# Fitting a nanobody to a helix-turn-helix surface

A surface made of short helices poses a mixed chemical problem. Leucine and valine lie beside glutamines and charged residues, so a binder has to cover nonpolar patches without stranding their polar neighbors. The target here is a helix-turn-helix domain-containing protein from Cupriavidus sp. amp6, possibly a single domain of it, and the binder is a 122-residue nanobody. All structures and outcomes below are computed, and none has been tested experimentally.

Target sequence: MKCTIELNDVEKRTLQELALGHPYEDFRARGQGMVLLDAGQRVHEIATQLDVSKKTVYNWMNAWREKGLCGLLNGHKGGRPRSLSEDM

Starting nanobody: QVQLVESGGGLVQAGGSLRLSCAASGRTSSILPIGWFRQAPGKERDIVAAIFLASGVTYYADSVKGRFTISRDNAKNTVYLQMNSLKPEDTAVYYCNAQYREGGKPSVRESWGQGTQVTVSS

Modelled complex:
Amino acid sequence: MKCTIELNDVEKRTLQELALGHPYEDFRARGQGMVLLDAGQRVHEIATQLDVSKKTVYNWMNAWREKGLCGLLNGHKGGRPRSLSEDM
Amino acid sequence: QVQLVESGGGLVQAGGSLRLSCAASGRTSSILPIGWFRQAPGKERDIVAAIFLASGVTYYADSVKGRFTISRDNAKNTVYLQMNSLKPEDTAVYYCNAQYREGGKPSVRESWGQGTQVTVSS
């Protein structure tokens, strides 16, 4: 399970701002996960700190790799409550 | 739940300095980022500075970079904002904000302090 995320300065700032200032709590959690990944923390440490599954953290990584910020902002408030990961 | 109490605001002349304190209590071990927002009259509340406690990474808004410094005292669960070279445009209510984990969901909770007024006269 490879979990390397390297962000340029603009991406770091964008994700820090998402983590700190976005009005929606699930987007802030996603931003915080990405900041920790860029800081070199392991997926299991991040999952523990944010009290989410490892699968949820991998989903954030994959969404960012695939579509960048648009990937991370996908799936919020789709008309029903959702949990990004319940099986881990 | 996390409770936050700010202190250190006041009136200061341009070019002066202030140090804000934010004392956290409650379930402080669950805090992730903690920092400062400010809101000037008629404006939105904007992020000023923050520290991500798990990594030590800091963030500063461009308007304050080089003038403000965020720091922490883990023994006292307190975060400080040292504000140097203050300008009239720094006048605002400054709010401490902490985000902390809530179990079972990919989301975080947040707490706000009551706010402390900083007024910088020209």

Numbering runs sequentially along each chain, not by an antibody scheme. Every substitution is in the binder, and each variant is built from and compared with the current lead, initially the starting nanobody.

## L32M + F52K + V108I

This variant is a much poorer predicted binder, with no reliable pose. In the lead, CDR1's L32 rests on target Q49 and L50, CDR2's F52 covers target Q16, A19, L20 and V35, and CDR3's V108 meets target A29. Putting a charge on F52's largely nonpolar patch looks costly, though the three effects cannot be separated.

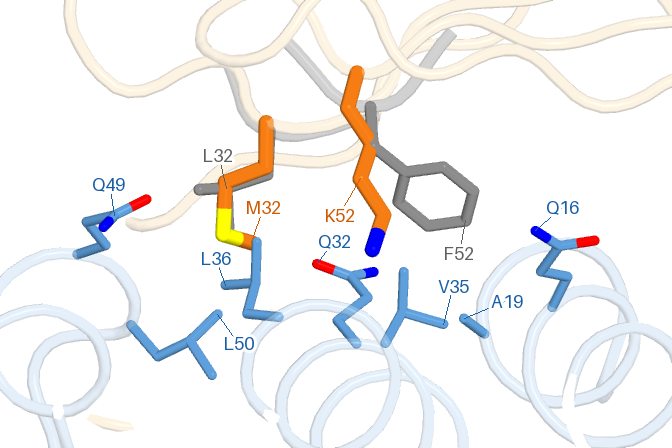
F52K and L32M laid onto the earlier pose near target Q16, V35 and L50, with old side chains gray, new ones orange and target residues blue. Each close-up shows one of several predicted models, with close polar atoms joined by dashes; only those that persist from model to model count as bonds in the text.

## P33Y + V57E + G104D

The predicted effect is strongly negative, and no dependable pose emerges. Tyrosine may be too large where CDR1's P33 sits against target L20 and Q32. The other substitutions add acids at the margins, one beside target D51.

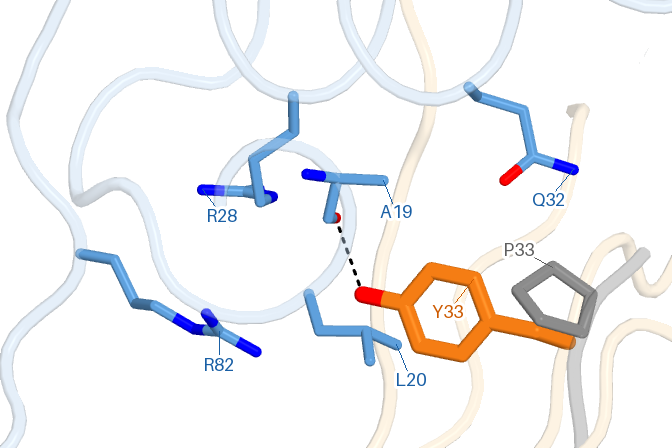
P33Y with target L20, R28 and Q32.

## G104K

The prediction is essentially unchanged, and the lead stays. Like the glycine, this CDR3 lysine only grazes target D51, forming no salt bridge. Elsewhere, binder R101 gains a hydrogen bond to target Q49's backbone, while binder K65 comes near the like-charged target R13.

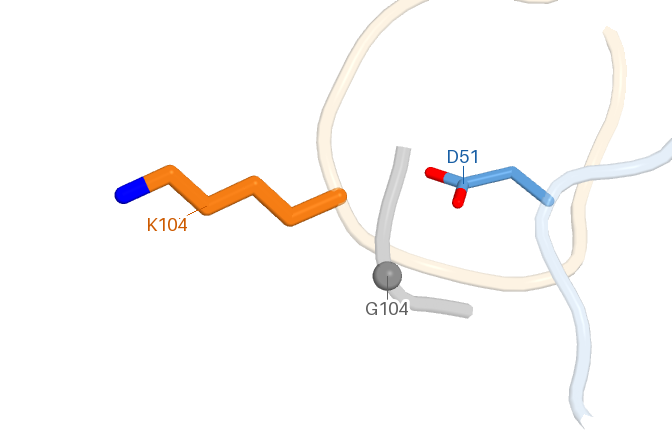
G104K beside target D51.

## Y59Q

Y59Q comes out about level in silico and is not kept. The CDR2 tyrosine hydrogen-bonds to target R13 and E17 and lies against Q16 and L20. Glutamine instead bonds to Q16 and touches L20 and V35, while binder F52 trades target Q16, A19 and L20 for Q32 and L36. The new contacts apparently offset the lost ones.

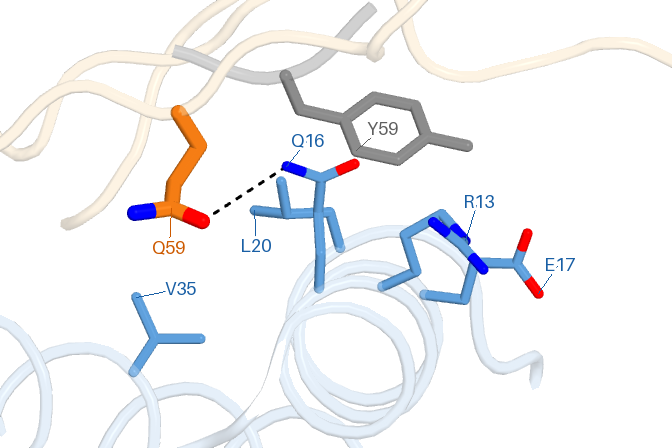
Y59Q among target R13, Q16, E17, L20 and V35.

## Q99I + G103I

A large predicted loss follows, leaving the pose uncertain. CDR3's Q99 hydrogen-bonds to target R28, Q32 and the backbone of A19, which an isoleucine side chain cannot do. G103 only brushes target D51, but replacing it could restrict the loop.

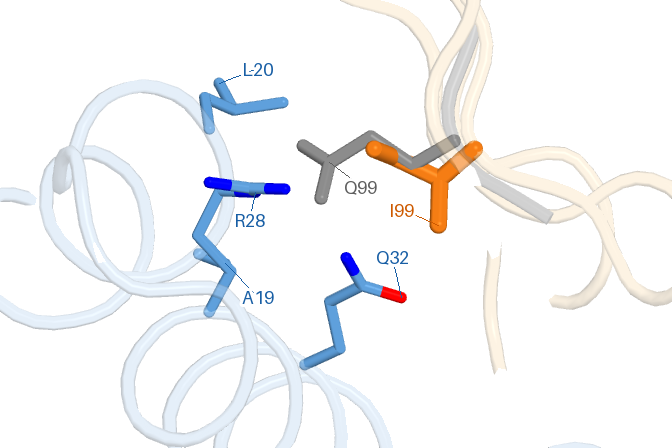
Q99I laid onto the earlier pose near target A19, R28 and Q32.

## Q99F

Alone, Q99F underperforms badly in silico and yields no trustworthy pose. A bulky ring replaces the amide that bonded to target A19, R28 and Q32. Together with the isoleucine variant, this suggests the spot suits a polar side chain.

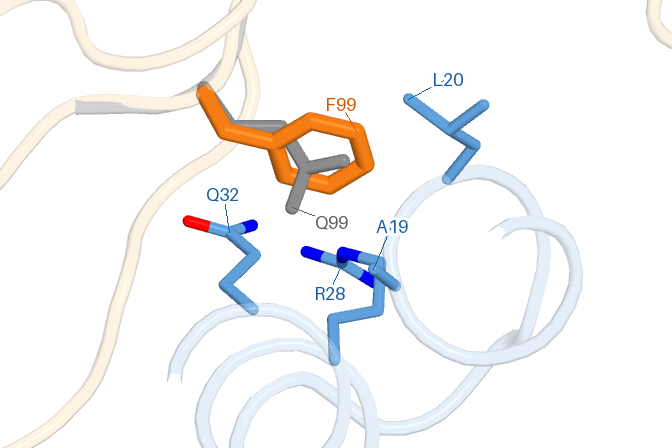
Q99F laid onto the earlier pose near target A19, R28 and Q32.

## F52L + G104H

The pair comes out far behind in the prediction, without a settled pose. Leucine stays nonpolar but offers less surface to target A19, L20 and V35. Since position 104 tolerated lysine, suspicion falls on the lost ring, although histidine is not cleared.

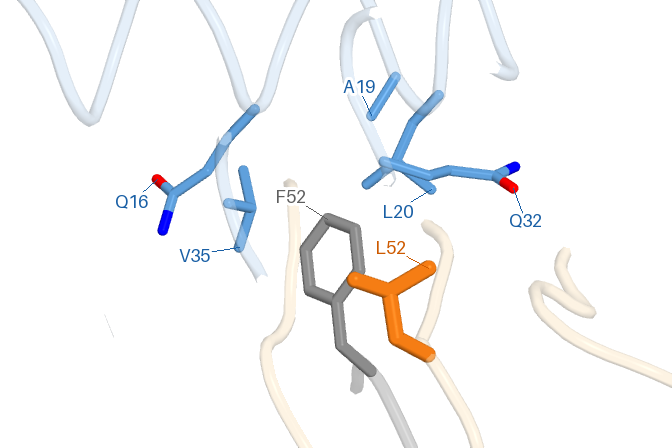
F52L with target Q16, A19, L20 and V35.

## A50P + A54P + G104N

This is a far poorer predicted binder, again lacking a credible pose. In CDR2, A50 touches target L20 and A54's backbone hydrogen-bonds to target Q41. Two prolines could distort that segment, and asparagine's effect near target D51 is unknown.

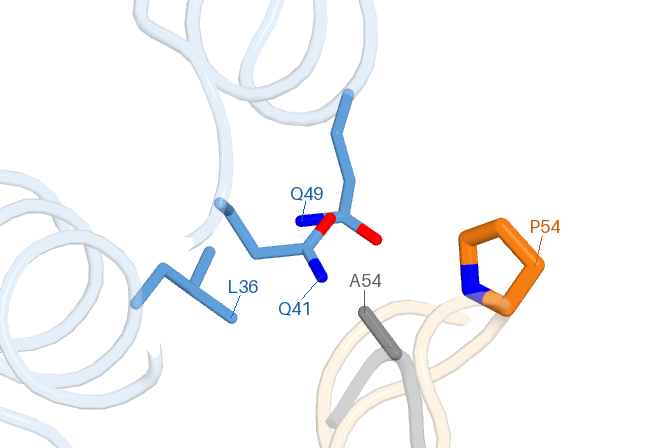
A54P near target L36, Q41 and Q49.

## S55Y + P106E + R109L

The result is a predicted loss. CDR2's new tyrosine lies against target A39 and Q41. In CDR3, E106 replaces a loosely touching proline, pairing with target R30 and hydrogen-bonding to W60, but also approaching the negative D26. L109 gives up arginine's faint contact with target E25. Binder I47 leaves target L20, and A54 loses its bond to target Q41. These costs may outweigh the new contacts.

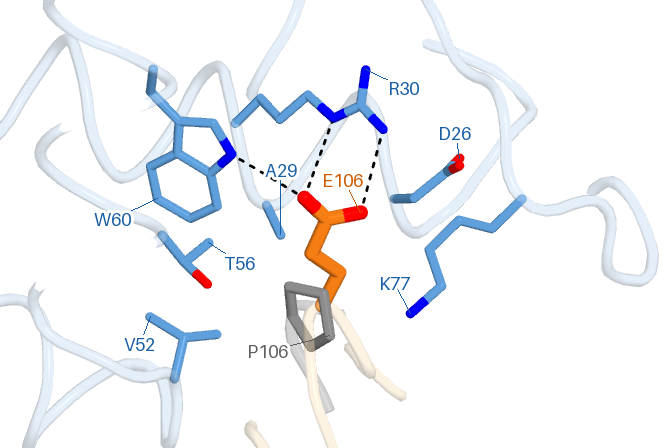
P106E among target D26, R30 and W60.

## P33D + A50K + T58E

The variant falls far behind in the prediction, and its placement is unresolved. Two small nonpolar residues touching target L20, P33 and A50, become charged, which probably suits the leucine poorly. CDR2's T58 only skims target Q16.

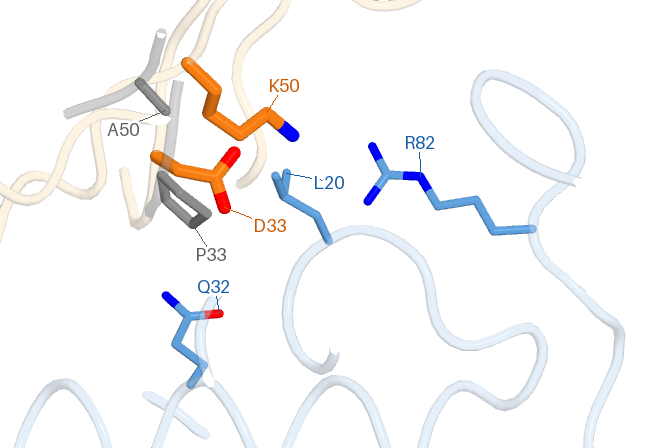
P33D and A50K with target L20 and Q32.

## E102V

E102V is a better predicted binder and becomes the current lead. The CDR3 glutamate lay at the edge of target D51, while valine makes no lasting target contact. Farther along the loop, V108 gains backbone hydrogen bonds with target E25 and R28 and settles against R28. Removing an acid near D51 may let the loop seat better.

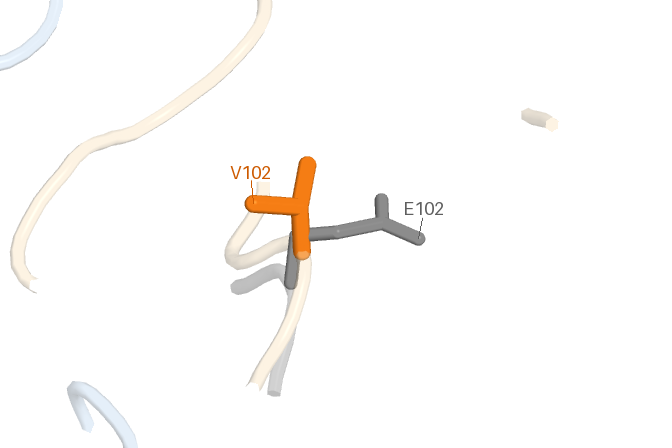
E102V, with no target residue close enough to draw.

## A50E + G103M

The predicted effect is heavily negative, with no convincing pose. Glutamate puts a charge where alanine met target L20, and methionine replaces a flexible glycine near target D51. Either could be responsible.

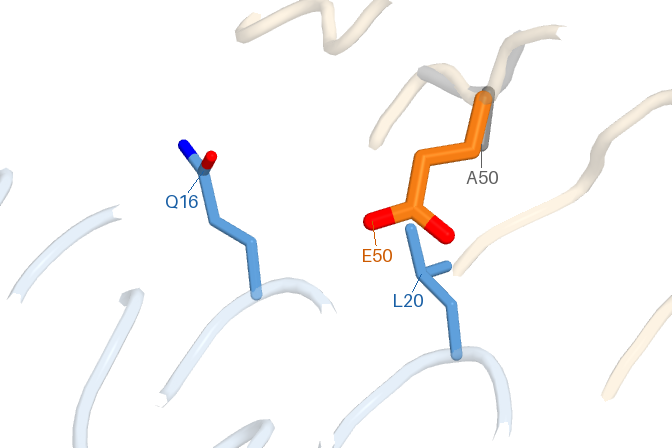
A50E laid onto the earlier pose near target Q16 and L20.

## L32N

This single substitution brings a large predicted loss. Asparagine exchanges leucine's contact with target L50 for a hydrogen bond to Q49, and the pose shifts. Binder F52 slides off target A19 and L20 toward Q32 and L36, and A54 loses its bond to target Q41. The leucine seems to help hold the nanobody in register.

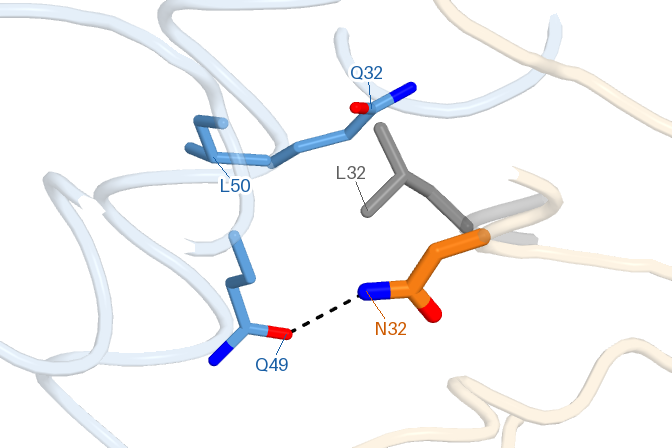
L32N with target Q32, Q49 and L50.

## Y59S

Y59S underperforms in silico. Serine keeps only the contact with target Q16, losing R13, E17 and L20, and binder F52 again leaves target A19 and L20. Glutamine, which came out level, still reached L20 and made a hydrogen bond, so serine is probably too short.

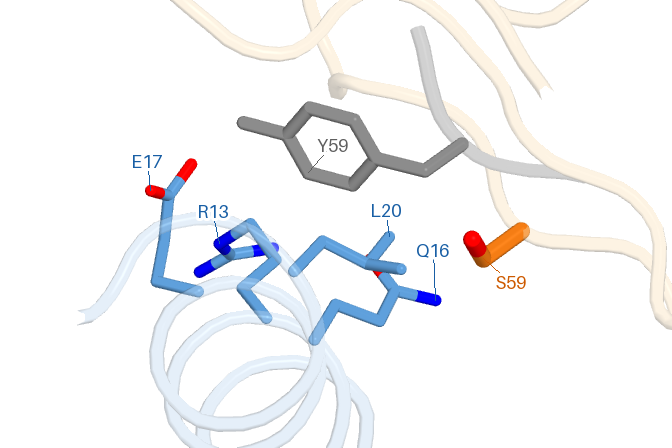
Y59S with target R13, Q16, E17 and L20.

## V57T + E110Q

The pair comes out ahead in the prediction and is carried forward. CDR2's T57 grazes target Q16, V35 and A39 just as valine did. CDR3's E110, originally salt-bridged to target R28, hardly reaches it in the current lead, whereas Q110 rests against it. That is the visible difference, but neither substitution is tested alone.

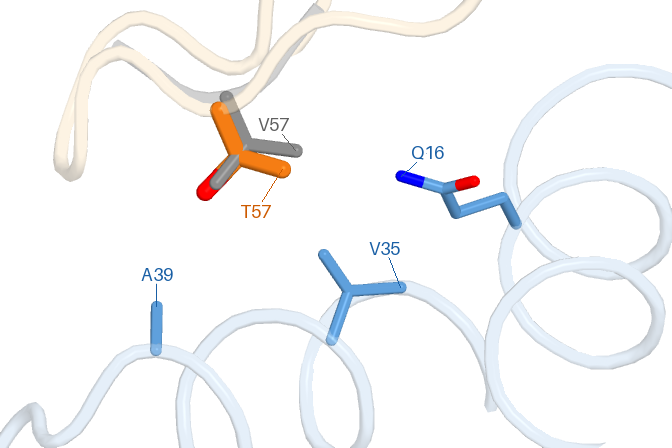
V57T near target Q16, V35 and A39.

## R101P + G103P

This variant is a much poorer predicted binder and has no well-defined pose. R101 lay against target L50 and hydrogen-bonded to the backbone of Q49. Proline cannot make that bond, and two closely spaced prolines may force CDR3 out of shape.

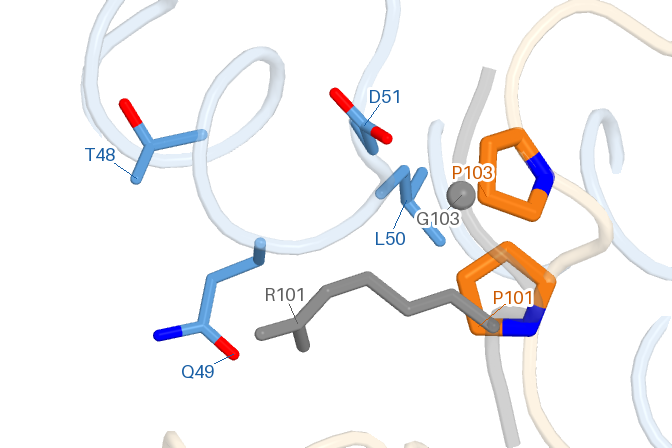
R101P and G103P laid onto the earlier pose near target Q49, L50 and D51.

## P33A + I34M + R101P

These three give a predicted gain and form the new lead. P101 keeps the contact with target L50 without the bond to Q49. In CDR1, A33 touches target L20 and Q32 more lightly than proline, and M34 makes no steady contact. Binder L32 now reaches target Q32, and P106 reaches target W60. Binder Q99 gives up its three hydrogen bonds and moves against target L20, so those particular bonds are dispensable here.

No single substitution can take the credit. Still, P101 is tolerated in this setting, which points to G103P, or the proline pairing, in the previous loss.

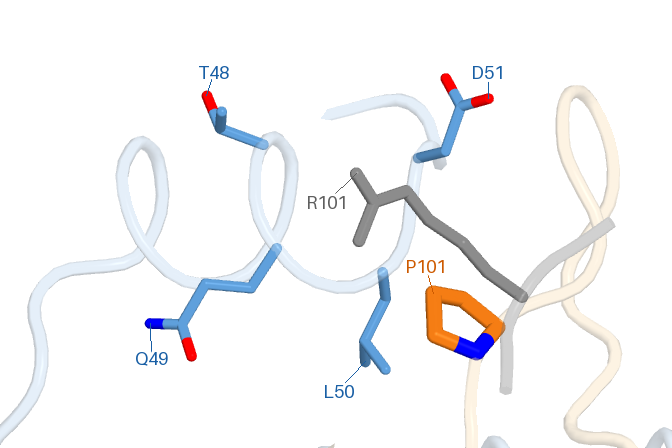
R101P with target Q49, L50 and D51.

## P101I

The predicted effect is sharply negative, and the pose becomes unreliable. Isoleucine should suit target L50 chemically, so contacts alone do not explain this. Because arginine also served here in earlier leads, the problem may be isoleucine's branched shape or this loop's reliance on proline.

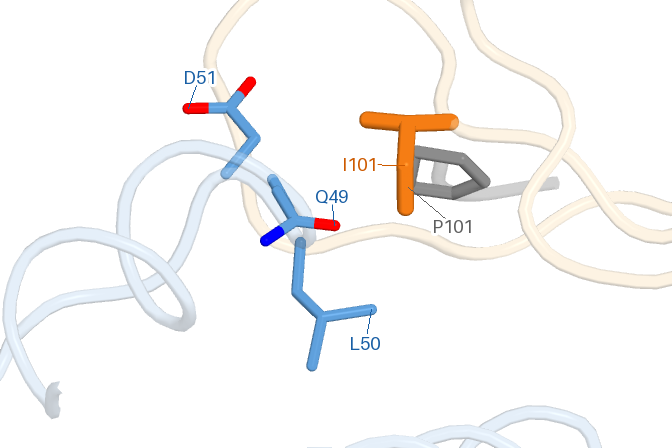
P101I laid onto the earlier pose near target Q49, L50 and D51.

## Y59Q + G104A + V108Y

The combination underperforms severely in silico, with no reliable pose. Y59Q removes the tyrosine's bonds to target R13 and E17, though it was neutral in the starting design. G104's backbone now bonds to target D51, and V108 nestles against target R28, A29 and Q32. Added bulk at either CDR3 position is a plausible cause.

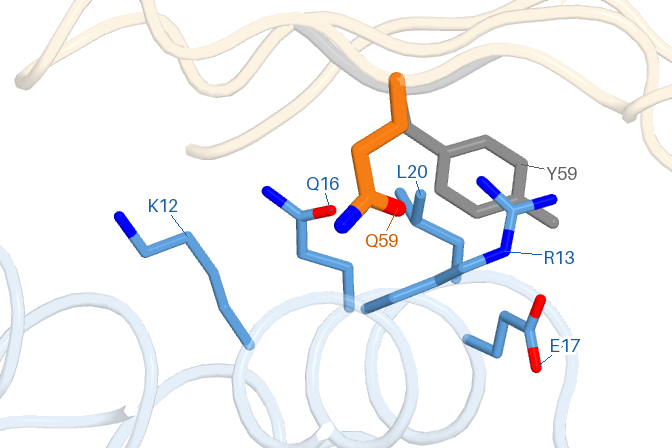
Y59Q laid onto the earlier pose near target R13, Q16, E17 and L20.

## The resulting nanobody

The best design carries P33A + I34M + V57T + R101P + E102V + E110Q. It is a far better predicted binder than the start, with a confidently modelled interface.

Final sequence: QVQLVESGGGLVQAGGSLRLSCAASGRTSSILAMGWFRQAPGKERDIVAAIFLASGTTYYADSVKGRFTISRDNAKNTVYLQMNSLKPEDTAVYYCNAQYPVGGKPSVRQSWGQGTQVTVSS

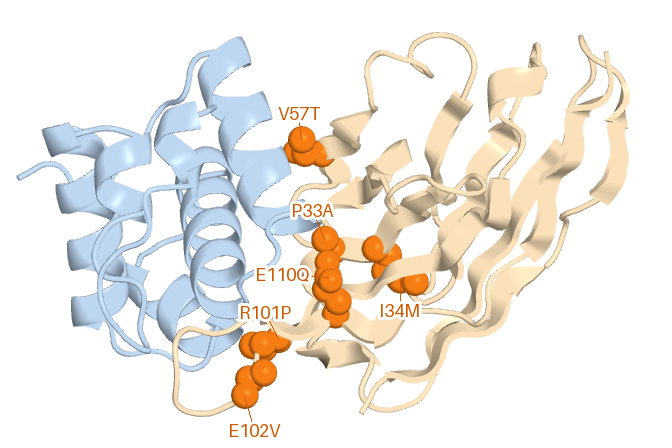
The final complex, with the target pale blue, the binder pale orange and side chains that differ from the start as orange spheres.

## What this target wants

The predictions favor close coverage of target L20 and its neighbors by binder I47, a small A50, an aromatic F52 and Y59. Position 59 needs reach, with tyrosine also bonding to target R13 and E17, while framework D62 pairs with R13. Position 99 appears to prefer a polar residue, and in the final model both Q99 and Q110 hydrogen-bond to target L20's backbone.

At target L50, the models favor leucine at binder position 32 and, in the final loop, proline at 101. The rest of CDR3 fits G104 against target D51, P106 against V52 and W60, and a compact V108 against R28, A29 and Q32. Binder S107, R109 and V108's backbone engage target E25.

The clearest predicted liabilities are asparagine at 32, serine at 59, phenylalanine at 99 and isoleucine at 101, and valine is preferred to an acid at 102. Charge or bulk at 33 and 50, replacement of F52 or G103, and a large residue at 108 also look risky, though that evidence comes only from combined substitutions.